# Shaping a minibinder for Campylobacter jejuni Cas2

The target is the CRISPR-associated endoribonuclease Cas2 of Campylobacter jejuni: MIEDKFMRVLLMFDVPTKSKKEQKLASKFRNNLIKLGYFMLQFSVYMRICKGLSSAKSSIENVKKILPPYGNVRALIITEKQFDKMELLLGGIVFNEKVNNETNLTLFDIDSHGEFKYKNSNNEEIQINKKQEKYHQQNLFEF

The starting design is a 64-residue minibinder: SSLYVPMTVEGRNFQFRIRPGTSLKNAKRGLKRAAQSQGIYDPDQLEWMLDQLEYEMERHKAAQ

Modelled complex:
């Protein structure tokens, strides 16, 4: 069961951003979180899906390697059941943009044998099916 | 039906279509090879991409 296999790291931070140097350090930290597989849930709140507790703990150890020099950074490991209980009390699911119809979209088709085809270049028109199965709502939290 | 898995890696936007009936092993193989063809070799990035793929495939299966 997905609830028994996967955990999430909820990462929250408050780091200084008043100076240009501080803004660059904060931006670097956010970009490094994205490289580590974290996605923005909301401003200064990031999340990563991890396979098991060991992966979640390892993910936190990797964040420790990229910490900014000042501020507060907090991490909490939660289960899928706990995440499903998170209530969105105000606002809607954030759909940051329609990136799938931008020129920087790269499409791959992976067949049943594990081979892939590159289906897109910047020079070709793309029919993108933005309607996916209901699972796709989770992708609104990745950026 | 096919599963579409979007991923954003270092500001680049990808969409991976996984054909119906594809085993997890073969989907992971294809994803890893596709990512590497795009210059993504960092083991931590590949790990989170593979974990995200597995998560989405299990959700897709559970919904059928």
């Amino acid at each position: 069961m997905i609830e028994d296999k996967f955990m999430r790291v909820l990462l929250m931070f408050d780091v200084p951003t008043k100076s240009k140097k501080e803004q660059k350090l904060a931006s670097k930290f956010r970009n490094n979180l994205i490289k580590l597989g974290y996605f923005m849930l909301q401003f200064s709140v990031y999340m990563r899906i991890c396979k098991g507790l060991s992966s979640a703990k390892s993910s936190i150890e990797n964040v420790k390697k990229i910490l900014p020099p000042y501020g507060n950074v907090r991490a909490l490991i939660i289960t899928e059941k706990q995440f499903d209980k998170m209530e969105l009390l105000l606002g809607g699911i954030v759909f940051n943009e329609k990136v799938n119809n931008e020129t920087n979209l790269t499409l791959f088709d992976i067949d049943s044998h594990g081979e892939f085809k590159y289906k897109n270049s910047n020079n070709e028109e793309i029919q993108i099916n933005k309607k996916q199965e209901k699972y796709h709502q989770q992708n609104l939290f990745e950026f | 039906s096919s599963l579409y898995v979007p991923m954003t890696v270092e500001g680049r936007n990808f969409q991976f279509r996984i054909r119906p009936g594809t085993s997890l092993k073969n989907a992971k193989r294809g994803l890893k090879r596709a990512a590497q063809s795009q210059g993504i070799y960092d083991p931590d990035q590949l790990e989170w991409m593979l974990d995200q793929l597995e998560y989405e495939m299990e959700r897709h299966k559970a919904a059928q």

The binder's second strand pairs with the target strand from Thr106 to Ile110, and its first helix lies against target residues Phe108 and Ser112 to Phe116. Its second helix covers a separate target patch around Ile2, Phe6, Ile49 and Glu80. All mutations are in the binder.

Every structure and binding outcome here is a computed prediction, untested by experiment.

## 1. R33T

Problem: Arg33, in the binder's first helix, forms a salt bridge with target Glu115 and rests on Phe116. What happens with threonine?

Solution: Predicted binding is about the same. Thr33 keeps the Phe116 contact without the salt bridge, suggesting that this charge pair is dispensable. The starting design remains the current lead.

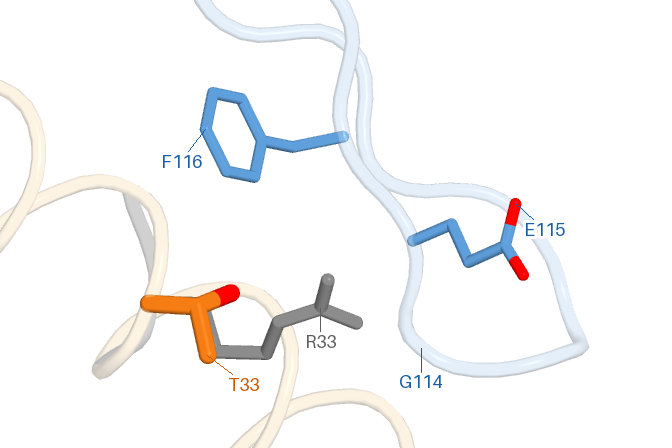
R33T near target Glu115 and Phe116, with the old side chain gray, the new one orange and target residues blue. These views use one predicted model apiece and draw its polar contacts as dashes; only those that persist from model to model count as bonds in the text.

## 2. S1N/T22H

Problem: Both positions lie in binder loops. Ser1 has no steady partner, while Thr22 touches target Ser112. How do asparagine and histidine compare?

Solution: The mutant is predicted to bind about equally well. His22 hydrogen-bonds to the target backbone from Ile110 to Ser112, but the pose shifts and binder Arg19 loses its backbone bond to target Ile110. The changes may cancel.

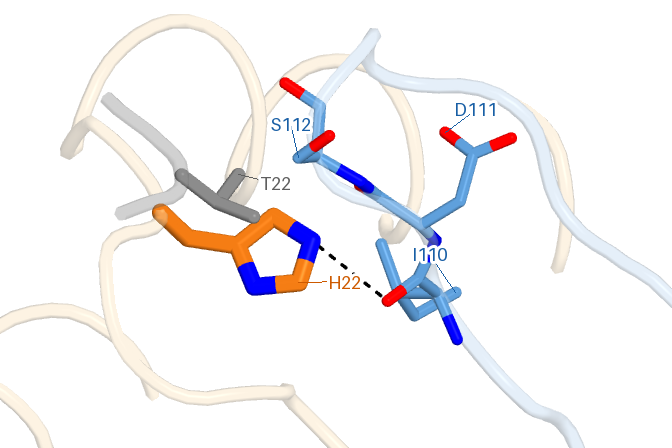
T22H beside target Ile110, Asp111 and Ser112.

## 3. D51Y/Q52M

Problem: In the second helix, Asp51 grazes target Phe6, Lys51 and Ser55, and Gln52 just reaches Ile49. What do more hydrophobic side chains do here?

Solution: They leave predicted binding essentially unchanged. Tyr51 meets target Ile2 and Phe6, and Met52 meets Glu80, but contacts lost elsewhere in the shifted pose may offset these.

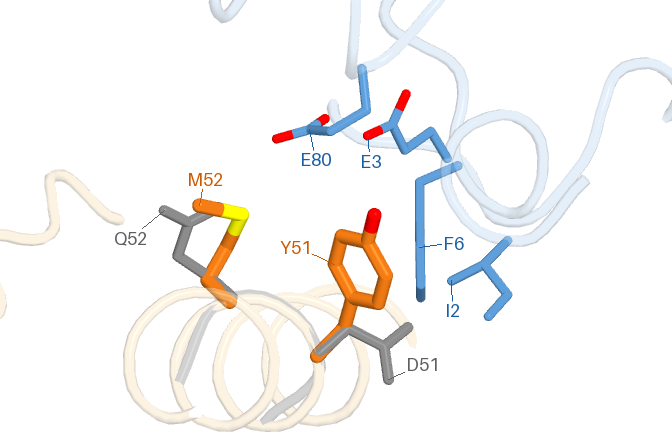
D51Y/Q52M near target Ile2, Phe6 and Glu80, with the old binder overlaid on the new pose.

## 4. A34I/Q45E

Problem: Ala34, in the first helix, sits against target Phe108 and Phe116; Gln45, in the second, brushes Lys35. What follows from enlarging one and charging the other?

Solution: Modelled binding hardly moves. Ile34 also reaches target Ile110, which binder Phe16 releases, so one hydrophobic contact may simply replace another. Glu45 stays at the fringe of target Lys35.

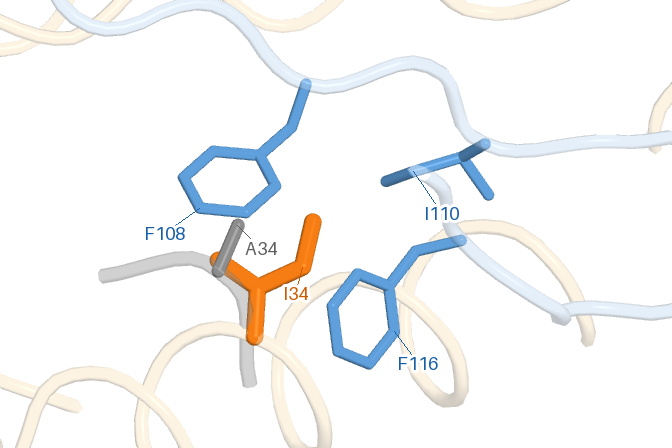
A34I among target Phe108, Ile110 and Phe116.

## 5. Q38T

Problem: Gln38, in the first helix, leans on target Phe108. Does a shorter, branched side chain matter?

Solution: Predicted binding stays level. The pose adjusts and Thr38 still touches Phe108, so this contact apparently does not need glutamine's length.

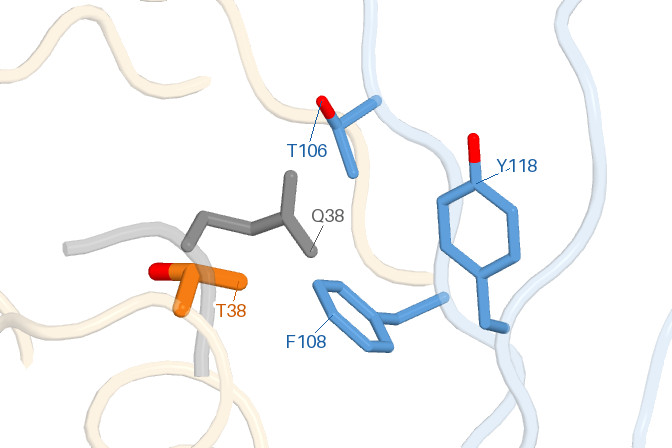
Q38T with target Thr106, Phe108 and Tyr118.

## 6. G30A

Problem: Gly30, in the first helix, shares a backbone hydrogen bond with target Gly114. What does adding a methyl group do?

Solution: It makes little predicted difference. Ala30 lies against target Ile110 and Gly114, but the backbone bond disappears as the pose shifts, perhaps an even trade.

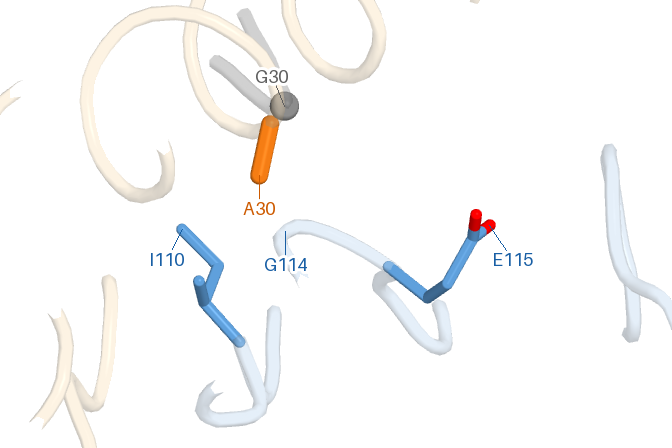
G30A beside target Ile110 and Gly114.

## 7. R33Y/W48H

Problem: Binder Arg33 engages target Glu115 and Phe116, while Trp48, in the second helix, covers target Leu36 and Gly37. How do tyrosine and histidine fare?

Solution: The mutant is predicted to bind more weakly. No reliable pose emerges, so contacts cannot explain the loss, and this pair alone cannot separate the two mutations' effects.

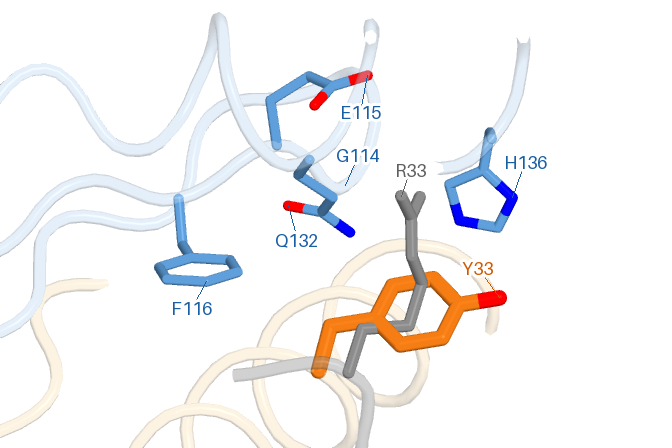
R33Y with target Gly114, Glu115 and Phe116.

## 8. Q45D/H60R

Problem: In the second helix, Gln45 skims target Lys35 and His60 has no consistent contact. What comes of an acid at the first position and arginine at the second?

Solution: The pair is predicted to improve binding and becomes the current lead. Asp45 still only skims Lys35, and Arg60 finds no steady partner. The pose shifts, and binder Gln52 hydrogen-bonds to the backbone of target Ile49, so the benefit may be indirect.

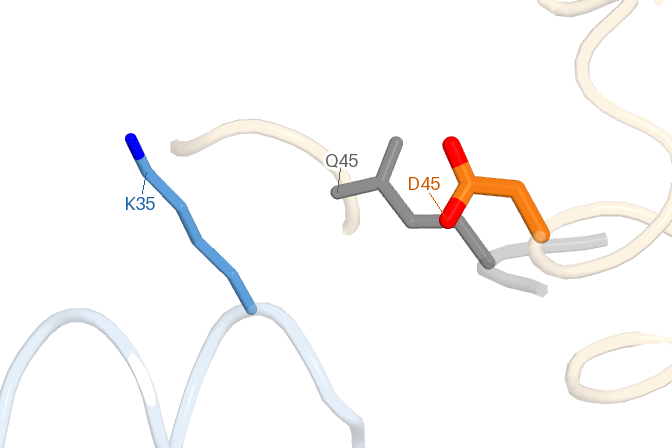
Q45D near target Lys35.

## 9. R33Y

Problem: In the current lead, Arg33 still pairs with target Glu115 and touches Phe116. What does tyrosine do by itself?

Solution: It is predicted to impair binding. Tyr33 keeps Phe116 and loses the salt bridge, but so did threonine, harmlessly. The bulky ring may instead disturb the wider interface: binder Arg17 loses its bridge to target Asp109, and binder Gln52 its bond to Ile49.

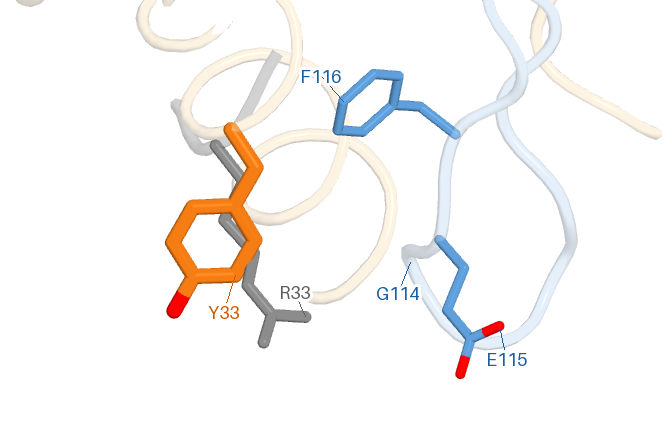
R33Y beside target Glu115 and Phe116.

## 10. Q15W

Problem: Gln15, in the second strand, makes backbone bonds with target Thr106 and Phe108 and lies against Leu107. How does tryptophan behave here?

Solution: This mutant is predicted to bind more weakly. The backbone bonds survive, but Trp15 contacts target Ile128 instead of Leu107, and binder Arg17 loses its bridge to target Asp109. The large ring probably fits poorly along the paired strands.

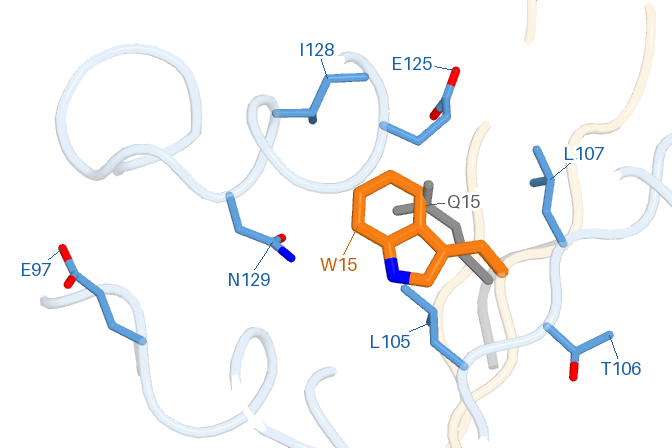
Q15W with target Thr106, Leu107 and Ile128.

## 11. P6N

Problem: Pro6, in the binder's first strand, has no lasting target contact. What changes with asparagine?

Solution: Predicted binding is much the same, so the mutation is not kept. Asn6 hydrogen-bonds to target His136 and touches Leu140, while binder Glu58 leaves target Ile2. These new contacts with the target's C-terminal segment seem to add little overall.

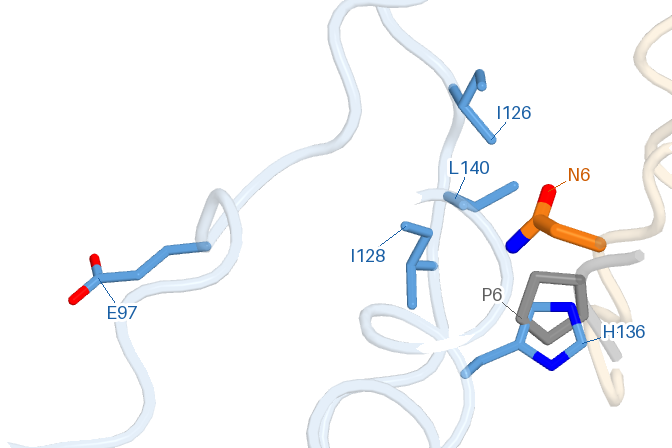
P6N near target His136 and Leu140.

## 12. P6N/Q15R

Problem: Binder Pro6 is unengaged, and Gln15 lies along target Thr106 to Phe108. What if asparagine at 6 comes with arginine at 15?

Solution: Computed binding matches the current lead. Arg15 retains the backbone bonds and target Leu107 and adds Leu105, and both new residues touch target Tyr135. A flexible side chain may fit position 15 more easily than tryptophan does.

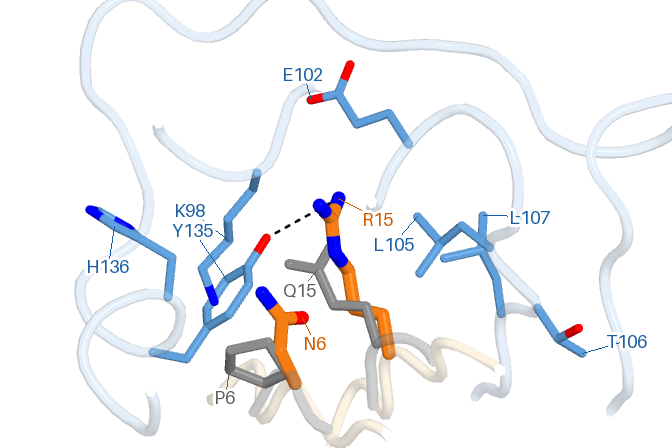
P6N/Q15R with target Leu105, Leu107 and Tyr135.

## 13. R59K

Problem: Arg59, in the second helix, touches target Ile2 and forms a salt bridge with Glu142. Does it matter which residue supplies the positive charge?

Solution: The lysine mutant is predicted to bind slightly more tightly and becomes the current lead. In a shifted pose, Lys59 keeps Ile2 but loses the bridge. The contacts do not explain the gain.

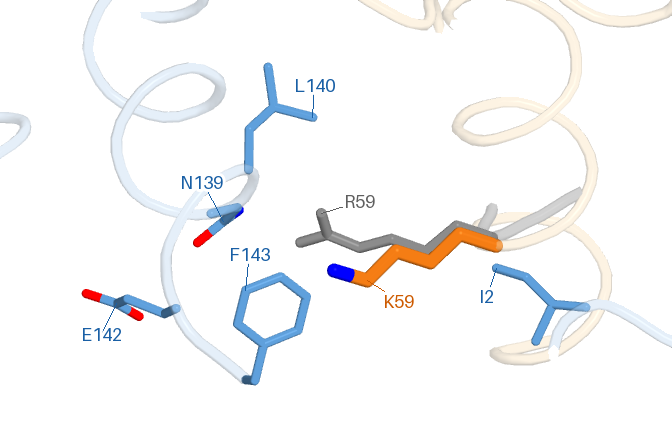
R59K near target Ile2 and Glu142.

## 14. P6D/Q15R

Problem: Binder Pro6 remains free, while Gln15 bonds to the target strand and touches its Leu105 and Leu107. What happens when aspartate accompanies arginine?

Solution: The pair is predicted to impair binding. Arg15 preserves glutamine's contacts and Asp6 touches target Val99, so no lost contact accounts for it. Comparison with P6N/Q15R casts suspicion on aspartate, although that mutant comes from an earlier lead.

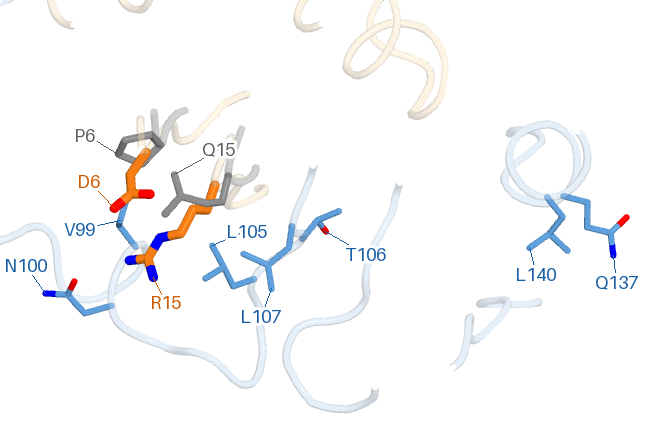
P6D/Q15R with target Val99, Leu105 and Leu107.

## 15. A62E

Problem: Ala62, late in the second helix, has no regular partner. What does a longer, acidic side chain do?

Solution: No real change in binding is predicted. Glu62 reaches target Met1 and Ile2 and hydrogen-bonds to the latter's backbone. Contacts at a chain end may be too exposed to contribute much.

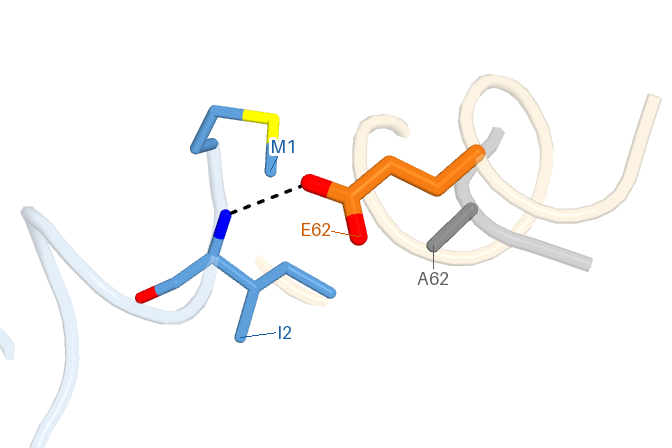
A62E beside target Met1 and Ile2.

## 16. R60H

Problem: Binder Arg60, introduced alongside Asp45, makes no stable target contact. What follows from restoring histidine?

Solution: The reversal is predicted to improve binding slightly, giving a current lead with Q45D/R59K. His60 also lacks a steady partner, so the reason is unclear, but the earlier gain evidently does not need Arg60 to persist.

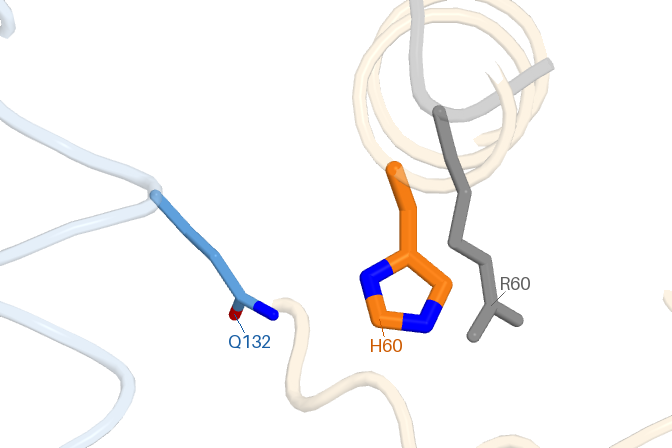
R60H with target Gln132.

## 17. F16Y/Y55E

Problem: Phe16, in the second strand, contacts target Phe108 and Ile110. Tyr55, in the second helix, sits among target Ile2, Phe6 and Ile49 and hydrogen-bonds to Arg8 and Glu80. How does changing both turn out?

Solution: The mutant is predicted to bind far more weakly, and its pose cannot be placed with confidence. Replacing an aromatic ring with a charge in a largely hydrophobic pocket is a plausible cause, though the added hydroxyl at 16 may contribute.

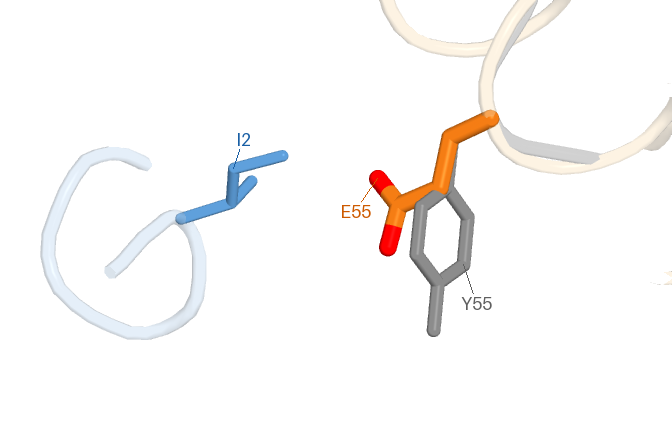
Y55E near target Ile2, with the old binder overlaid on the new pose.

## 18. E58I

Problem: Glu58, in the second helix, forms a salt bridge with target Lys5. What if it becomes hydrophobic?

Solution: Expected binding holds steady. The pose shifts and Ile58 settles against target Ile2, so hydrophobic contact may compensate for the missing charge pair.

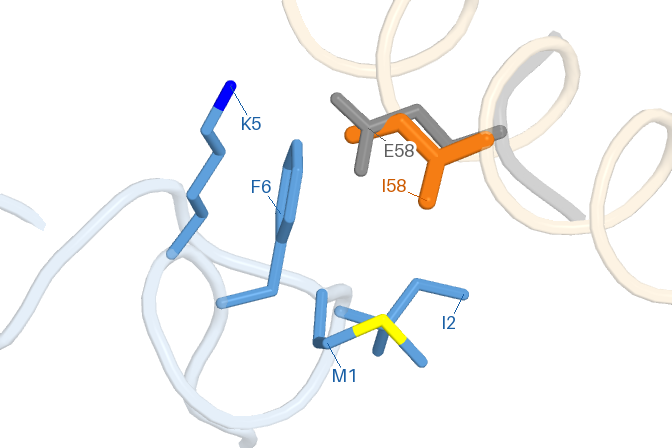
E58I near target Ile2 and Lys5.

## 19. P6N/E56A

Problem: Neither Pro6 in the first strand nor Glu56 in the second helix steadily touches the target. What do asparagine and alanine do together?

Solution: The mutant is predicted to bind far more tightly and becomes the current lead. Asn6 makes backbone bonds with target Phe141 and Phe143, and binder Tyr4 and Thr8 extend this strand pairing. Ala56 nestles against the same phenylalanines.

Asparagine supplies the backbone NH that proline lacks, while alanine probably offers the rings room and a nonpolar surface. P6N alone is neutral on an earlier lead, so the mutations may cooperate, but E56A is never tested alone.

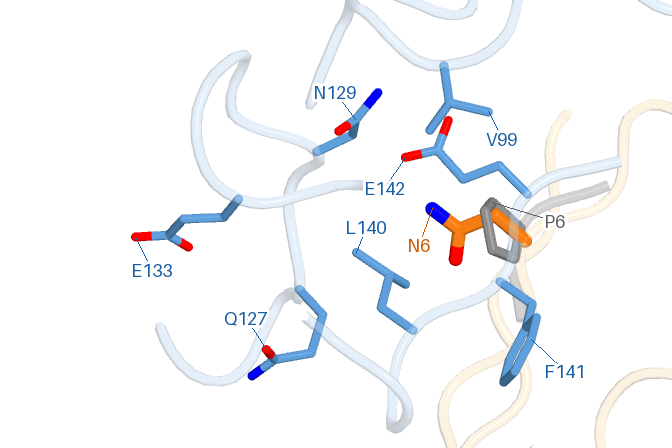
P6N beside target Leu140, Phe141 and Glu142.

## What this target wants from a binder

The best design overall carries P6N/Q45D/E56A/R59K and is predicted, with a confidently modelled interface, to bind far more tightly than the start.

Its sequence is: SSLYVNMTVEGRNFQFRIRPGTSLKNAKRGLKRAAQSQGIYDPDDLEWMLDQLEYAMEKHKAAQ

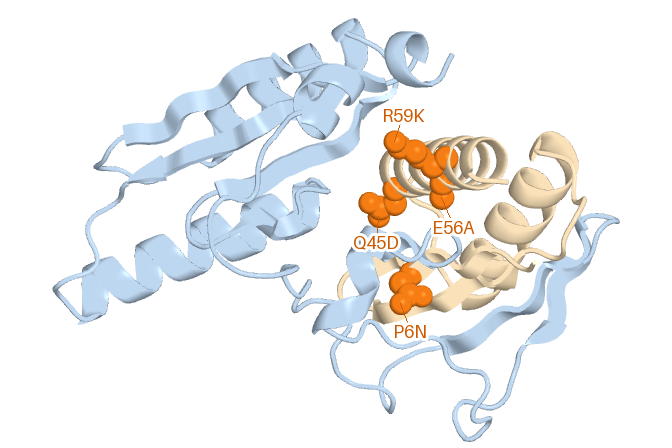
The final complex, with the target pale blue, the binder pale orange and side chains that differ from the start as orange spheres.

The predictions favor a binder that pairs with two target strands: binder residues 13 to 19 along target Thr106 to Ile110, and binder residues 4 to 8 along target Asn139 to Phe143. The latter pairing appears with a backbone hydrogen-bond donor at 6, here asparagine, together with a small nonpolar residue at 56.

Hydrophobic contacts surround these strands. Binder Phe14, Phe16 and Ala34 cover target Phe108. Binder Tyr55 offers its ring to target Ile2, Phe6, Ile49, Phe141 and Phe143 while hydrogen-bonding to Arg8 and Glu80. Positive side chains suit the target's acidic spots, with binder Arg17 and Arg19 at target Asp109, and binder Lys59 at target Glu80 and Asp84. Binder Asp45 stays, though its role is unexplained, and the salt bridges from positions 33 and 58 each appear replaceable.

The predictions disfavor tryptophan at 15 and tyrosine at 33, as well as the pairs R33Y/W48H, P6D/Q15R and especially F16Y/Y55E. Scattered extra contacts usually change little, whereas the largest predicted gain comes where new backbone pairing and hydrophobic packing hold the same stretch of the target.